# Nanobody design review: DUF1934 domain-containing protein

The target is a DUF1934 domain-containing protein from Oscillospiraceae.

Target sequence: MNCLITIHDMHLTDGRPERSEMITNAYIEGSAGHYTVRYNEPSDEMKGCRTCISVTGGCCVEITREGAYNTVMKIEKGRRNICCYSTPVGNFMMGISGYMVASEFKAGRLIKLEFAYELDAEGTLLSKNRIRITAEKNIL

Starting nanobody: QLQLVESGGGLVQAGGSMRLSCAASGTIAIMAVGWHRQAPGKQRELVAKILLDTTDYDDSVKGRFTISRDNTKNTVYLQMNSLKVEDTAVYYCAAAKDINKFKTYWGQGTQVTVSS

Predicted complex (target, then binder):
């Protein structure tokens, strides 16, 4: 199902909050037990990269980015997962400690996905992040 | 939002030394920072990177170039020794912040020309 999604990102680094929003077309499929949100990365920096957000059991979020920069990160409440974070400035091994996952998927439609995590490098906190994704029917 | 300004480039003879600076408009202490270069007709390539206390280098510059930072000045340096003609390029500073919403900040670049 083609949808228009809004990604609201709150990113706290060194005590300074930053907020951003991105609106893009996405393809959403699946059920409340397992669904995916797929979209092309819109920035010139990420040109040609595709992102897939996979949500399982309403509690496990896996984000896969493929293209010029390949990343797999897993957000699970109460767990720290290691990921290889690929960026234009290189690849870095990072810890992802999930604090919250809230998924609302009803009648074959994504209503809201929200998740929060801390990002660390070798145990040193780099940022705290909260992501909220909402979907609207794309009527174009 | 974050601005990066490179300085220190110019003309130098082969075998010489040069230090590039990347001044940031905000804190970069916990950001991944890298120096890239782009020679004429070539793709931009990562030369050196730093995150916290960890550094890494492209094999072509290992032992000759040193990346470092001064967090009190929000500045990252590239010390380039034993310069070769093939080091001639525009050098760019980049900083990466956001794993979810991938955002990389780039400077405008500084030209380094190594003459024989």
């Amino acid at each position: 199902m083609n949808c228009l999604i809004t990604i609201h990102d709150m990113h706290l680094t060194d005590g300074r909050p930053e907020r951003s929003e991105m609106i893009t077309n996405a393809y959403i499929e699946g059920s409340a037990g397992h669904y995916t949100v797929r979209y092309n990365e819109p920035s010139d920096e990420m040109k040609g990269c595709r992102t897939c957000i996979s949500v399982t059991g309403g509690c496990c979020v896996e984000i896969t980015r493929e293209g010029a920069y390949n990343t797999v990160m897993k957000i699970e409440k109460g767990r720290r997962n290691i990921c290889c974070y690929s960026t234009p400035v290189g690849n870095f091994m990072m810890g992802i400690s999930g604090y919250m996952v809230a998924s609302e998927f009803k009648a074959g439609r994504l209503i809201k996905l929200e998740f929060a995590y801390e990002l660390d490098a070798e145990g040193t906190l780099l940022s705290k992040n909260r992501i909220r994704i909402t979907a609207e029917k794309n009527i174009l | 939002q974050l601005q990066l300004v490179e300085s220190g480039g110019g003309l130098v003879q082969a075998g010489g030394s040069m230090r590039l600076s990347c001044a940031a408009s905000g804190t970069i202490a916990i950001m991944a920072v890298g120096w890239h270069r782009q020679a004429p007709g070539k793709q931009r390539e990562l030369v050196a990177k730093i995150l916290l206390d960890t550094t890494d280098y492209d094999d072509s510059v290992k032992g000759r170039f040193t990346i470092s930072r001064d967090n009190t000045k929000n500045t990252v340096y590239l010390q380039m020794n034993s310069l070769k003609v093939e080091d001639t390029a525009v050098y760019y500073c980049a900083a990466a912040k956001d794993i979810n919403k991938f955002k990389t900040y780039w400077g405008q670049g500084t030209q380094v020309t190594v003459s024989s």

All structures and binding changes here are computed predictions, not measurements.

## I to K at position 30

Replacing I with K at position 30, in CDR1, is predicted to make the nanobody bind better. Both side chains lie against target T13 and L126, but lysine adds a salt bridge to target D14 and a hydrogen bond to the backbone of target L125. It probably helps because its long stem preserves the packing while its charged tip finds polar partners. K30 joins the baseline.

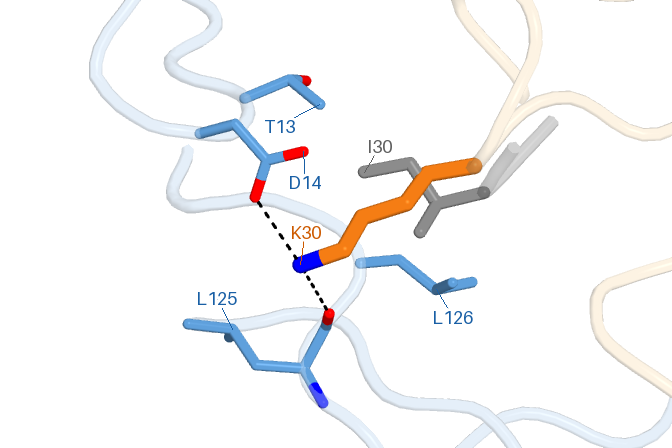
I to K at position 30, with the old side chain gray, the new one orange, and target T13, D14, L125 and L126 blue. Throughout, dashed lines are the polar contacts of just the one model drawn; the text counts only contacts that most of the models share.

## K to F at position 49

The design with K to F at position 49, in CDR2, is expected to bind worse. Lysine rests on target F92 and hydrogen-bonds to the backbone of target N91. Phenylalanine touches target G90 and F92 but cannot make that bond, which seems to outweigh the added packing. K49 stays.

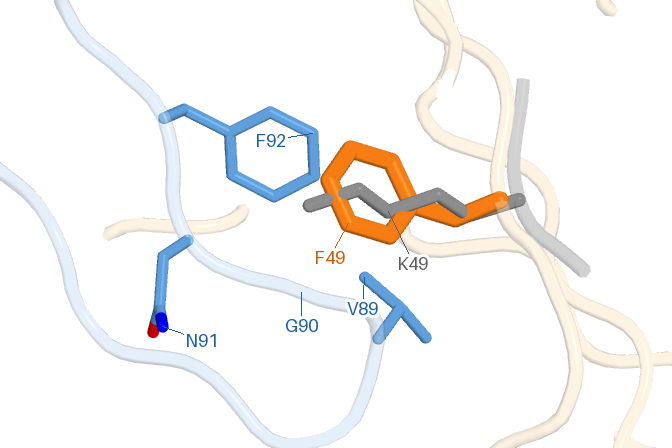
K to F at position 49, beside target G90, N91 and F92.

## K to M at position 101

K to M at position 101, in CDR3, leaves predicted binding about the same. Lysine's salt bridge to target D9 and hydrogen bond to target S20 give way to simple contact with that serine, and binder F102 loses contact with target Y69 and P88. These interactions appear to add little here, but with no gain the baseline keeps K101.

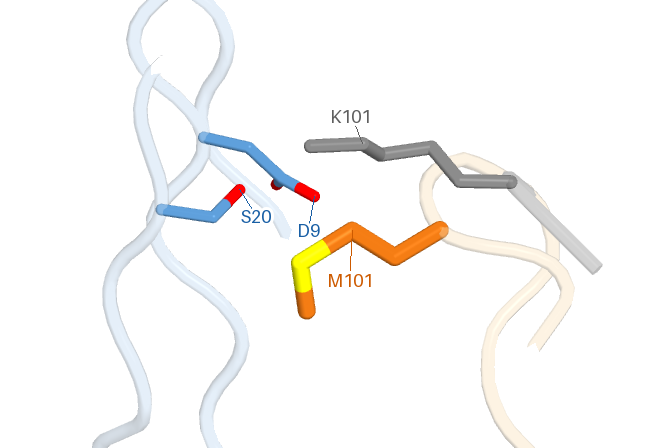
K to M at position 101, with target D9 and S20.

## L to H at position 52

With L to H at position 52, in CDR2, the nanobody is predicted to bind worse. Leucine sits against target T124 and L126. Histidine hydrogen-bonds to the former but leaves the latter, and binder F102 loses target Y69. The new bond is probably poor compensation for the nonpolar contact, and L52 is retained.

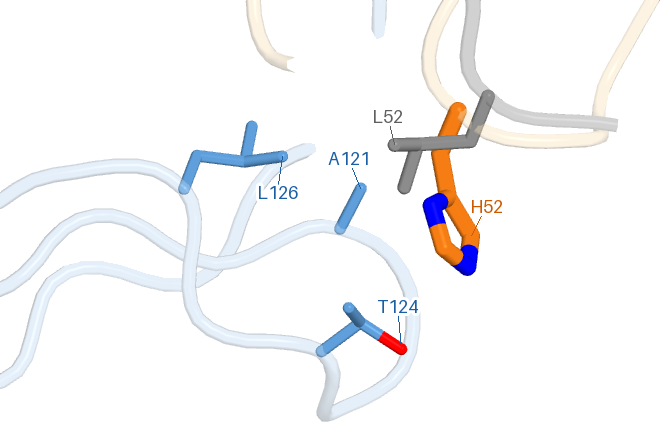
L to H at position 52, near target A121, T124 and L126.

## K to Y at position 101

The design with K to Y at position 101 is expected to bind about as well as the baseline. Tyrosine gives up lysine's bonds to target D9 and S20 and finds no lasting partner, while binder F102 again loses target Y69. This suggests that the interface depends little on side chain 101. The replacement is not kept.

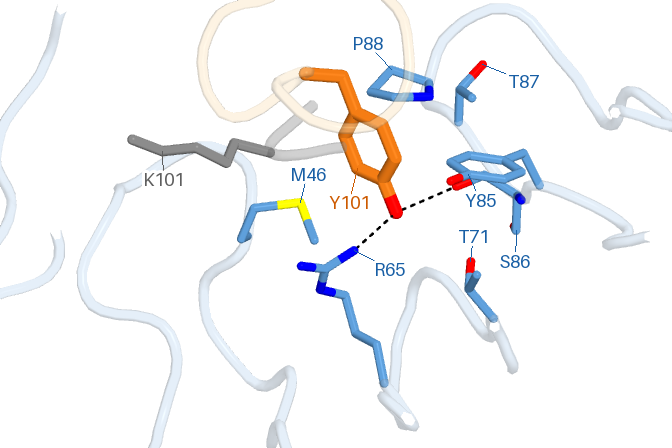
K to Y at position 101, with target residues including M46, R65 and Y85.

## N to A at position 100

N to A at position 100, in CDR3, makes little difference to modelled binding. Asparagine hydrogen-bonds to target Y117 and makes a backbone hydrogen bond with target R65. Alanine only grazes those residues and target I131, and binder F102 loses target Y69 and P88. The contacts do not explain why this costs so little. N100 stays.

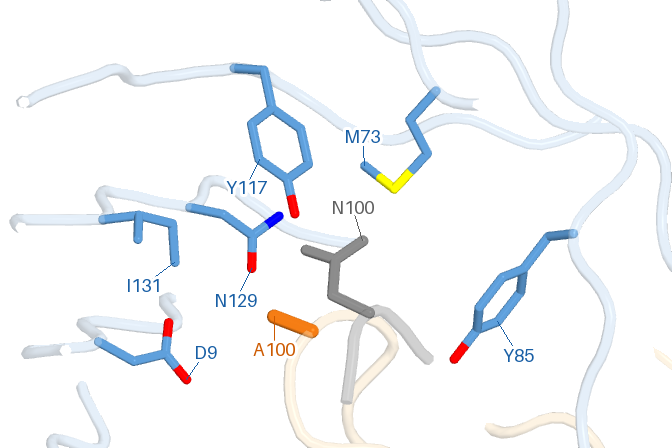
N to A at position 100, among target residues including Y85, Y117 and I131.

## I to G at position 99

Replacing I with G at position 99, in CDR3, is predicted to make the nanobody bind far better. Isoleucine lies against target Y85 and M94, whereas glycine makes a backbone hydrogen bond with target Y85.

The neighbours change too. Binder K97 gains contact with target H11. Binder D98 gains a backbone hydrogen bond with that histidine, reaches target L119, and no longer sits close to the like charge of target D9. Binder N100 loses its hydrogen bond to target Y117. A plausible reading is that isoleucine's bulk keeps the loop from settling against the target's strands. G99 joins K30 in the baseline.

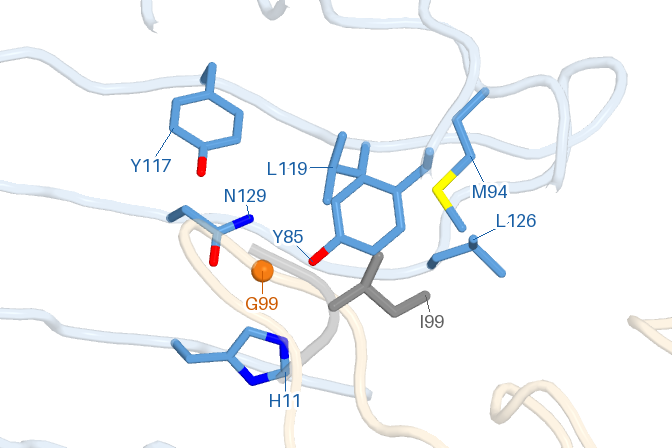
I to G at position 99, with target residues including H11, Y85, M94 and L119.

## T to N at position 104

The design with T to N at position 104, in CDR3, is expected to bind worse. Threonine touches target P88 and holds target E45 through both side-chain and backbone hydrogen bonds. Asparagine contacts both residues but makes neither bond, and binder F102 loses target T87. The placement of threonine's hydroxyl seems to matter more than polarity alone. T104 stays.

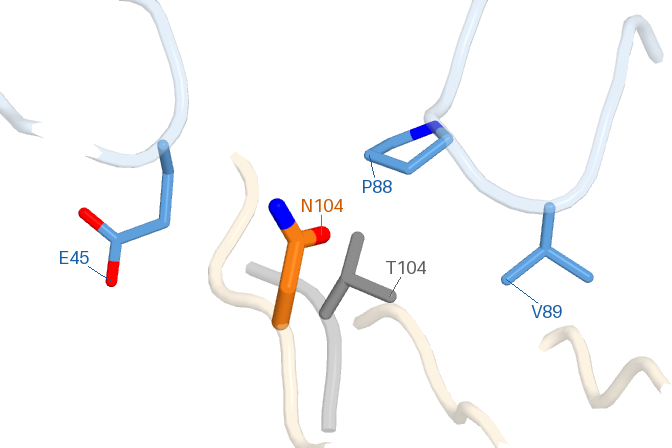
T to N at position 104, beside target E45, P88 and V89.

## D to I at position 98

D to I at position 98, in CDR3, makes predicted binding stronger. Aspartate hydrogen-bonds to target H11 and S127 while lying against target Y85 and L119. Isoleucine gives up the histidine bonds, makes a backbone hydrogen bond with target S127, and extends the packing to target T87 and M94. Binder L51 also reaches that methionine. This largely nonpolar patch probably suits a hydrocarbon better than a charge that must shed water. I98 joins K30 and G99 in the baseline.

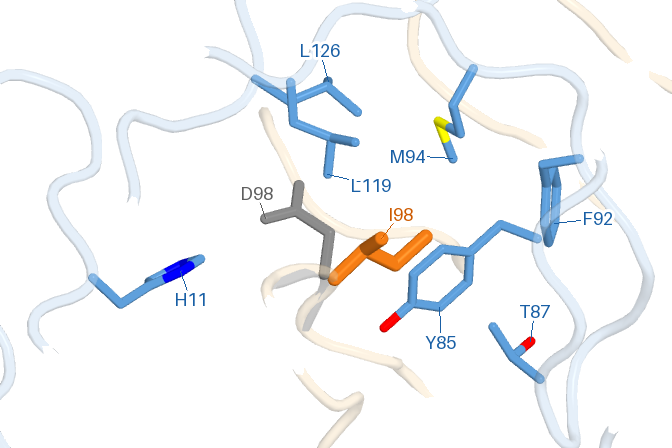
D to I at position 98, among target residues including Y85, T87, M94 and L119.

## T to R at position 104

With T to R at position 104, the nanobody is predicted to bind worse. Arginine touches target E45 and P88 but loses threonine's hydrogen bonds to the glutamate, and no salt bridge forms despite the opposite charges. Binder K101 also loses contact with target M46. As with asparagine, the missing hydrogen bonds are the likely cause. The baseline is unchanged.

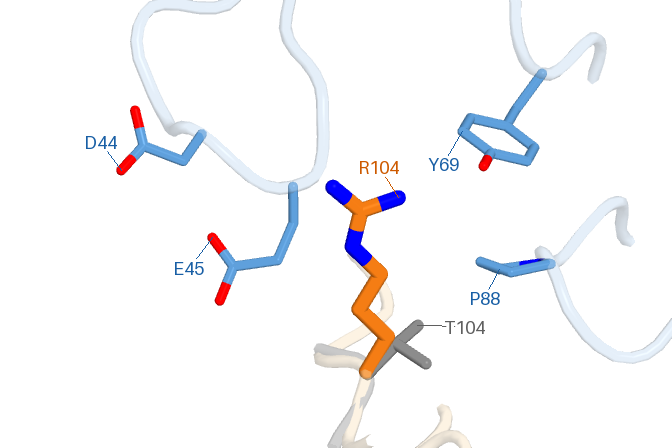
T to R at position 104, near target D44, E45, Y69 and P88.

## K to N at position 97

The design with K to N at position 97, in CDR3, is expected to bind far worse. Lysine lies against target H11 and forms a salt bridge with target E18, while the shorter, neutral asparagine hardly reaches either. Binder I98 also loses target T87, and binder F102 loses its packing and backbone hydrogen bond with target Y85. New hydrogen bonds from binder N100 to target D9 and R65 do not make up the difference. K97 appears to anchor the loop, and it stays.

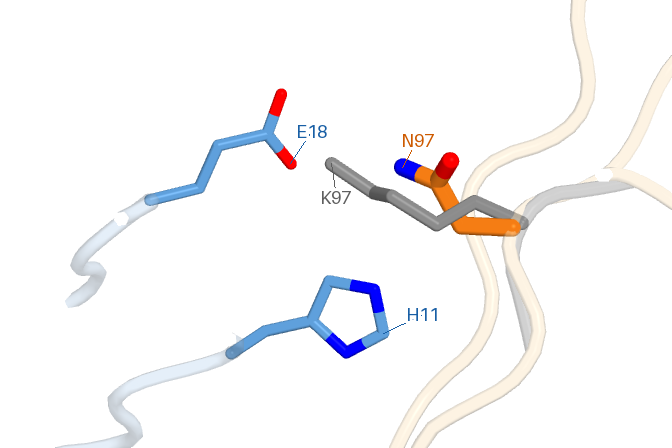
K to N at position 97, with target H11 and E18.

## K to I at position 101

K to I at position 101 leaves computed binding essentially unchanged. In the current baseline, lysine forms a salt bridge with target E41 and rests on target M46. Isoleucine keeps only the methionine contact, suggesting that this salt bridge is as dispensable as the earlier one to target D9. The replacement is not carried forward.

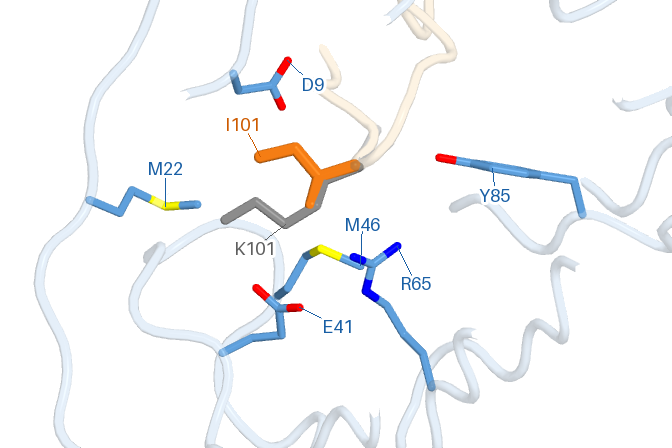
K to I at position 101, near target residues including M22, E41 and M46.

## G to T at position 99

With G to T at position 99, the nanobody is predicted to bind much as before. Threonine keeps the backbone hydrogen bond with target Y85 and adds contact with target H11 and S127. Other contacts are traded: binder K97 shifts from target H11 to T13, for example, and binder I98 loses target T87. Glycine is therefore not essential, at least alongside binder I98, and a modest side chain seems to fit. G99 remains in the baseline.

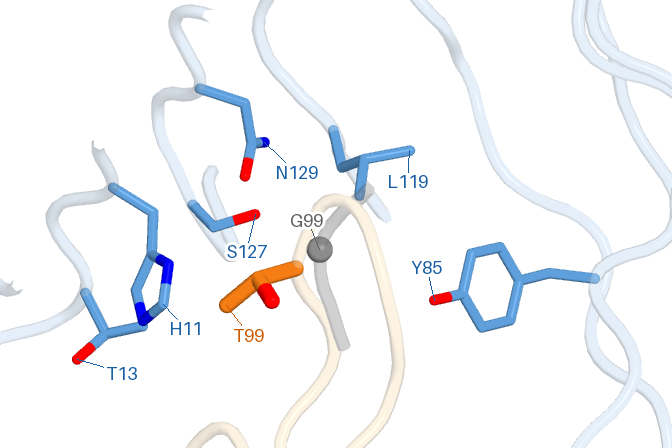
G to T at position 99, with target residues including H11, Y85 and S127.

## A to P at position 32

The design with A to P at position 32, in CDR1, is expected to bind worse. Both residues touch target F92, so the local contacts do not explain the result. Among the shifts elsewhere, binder K30 loses target T13 and binder F102 loses its backbone hydrogen bond with target Y85. Proline's constrained backbone may alter how the loops sit. A32 stays.

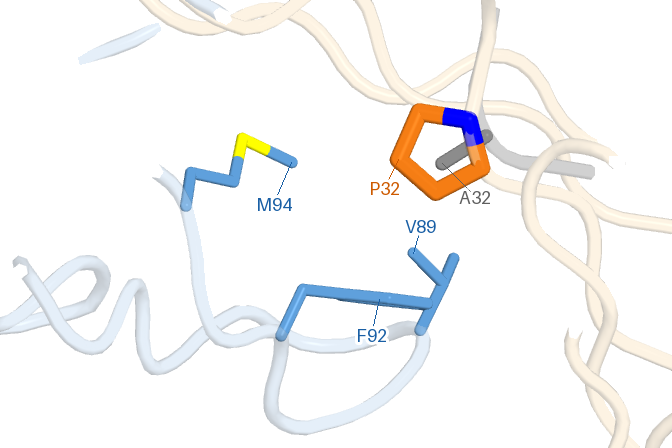
A to P at position 32, beside target V89, F92 and M94.

## K to R at position 101

K to R at position 101 makes no appreciable difference to predicted binding. Arginine keeps the salt bridge to target E41 and the contact with target M46, then adds contact with target M22 and a hydrogen bond to target S43. Extra contacts here seem to matter as little as lost ones. K101 is retained.

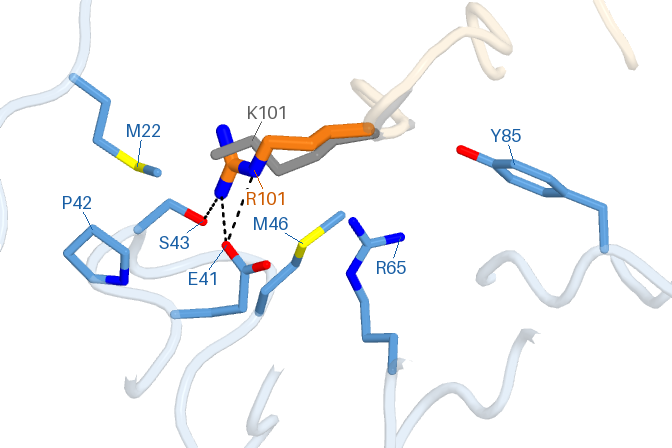
K to R at position 101, with target residues including M22, E41, S43 and M46.

## The resulting design and the target's preferences

The best design combines I to K at position 30, D to I at position 98 and I to G at position 99. It is predicted to bind far better than the starting nanobody, and its interface is modelled with confidence.

Final sequence: QLQLVESGGGLVQAGGSMRLSCAASGTIAKMAVGWHRQAPGKQRELVAKILLDTTDYDDSVKGRFTISRDNTKNTVYLQMNSLKVEDTAVYYCAAAKIGNKFKTYWGQGTQVTVSS

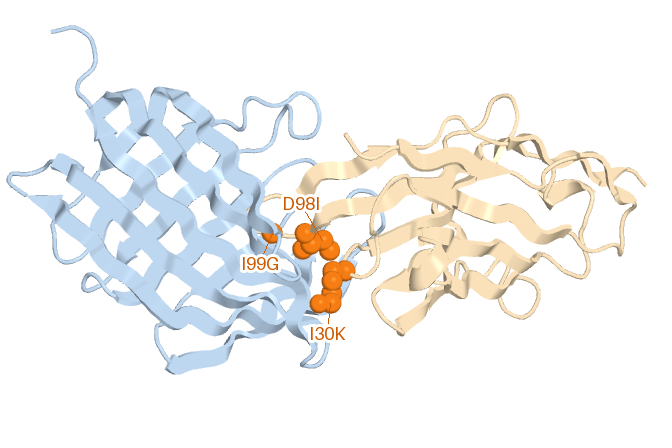
The whole final complex, with the target pale blue, the binder pale orange and the side chains that differ from the start as orange spheres.

The predictions favor lysines at binder positions 97 and 30, paired with target E18 and D14, and another at binder position 49 to reach the backbone of target N91. In CDR3, they favor a hydrophobic residue at 98 against target Y85, M94 and L119, a small residue such as glycine or threonine at 99, and threonine at 104 to hydrogen-bond with target E45. Binder L52 and A32 are each preferred to the one alternative tried. Binder H36, L46, L51 and F102 also line the modelled interface, but no replacement tests them.

Binder position 101 tolerates every side chain tried without a predicted gain, and position 100 accepts alanine. In the binder, the predictions disfavor a short neutral residue at 97 and isoleucine at 99 most strongly, followed by aspartate at 98, phenylalanine at 49, histidine at 52, proline at 32, and asparagine or arginine at 104.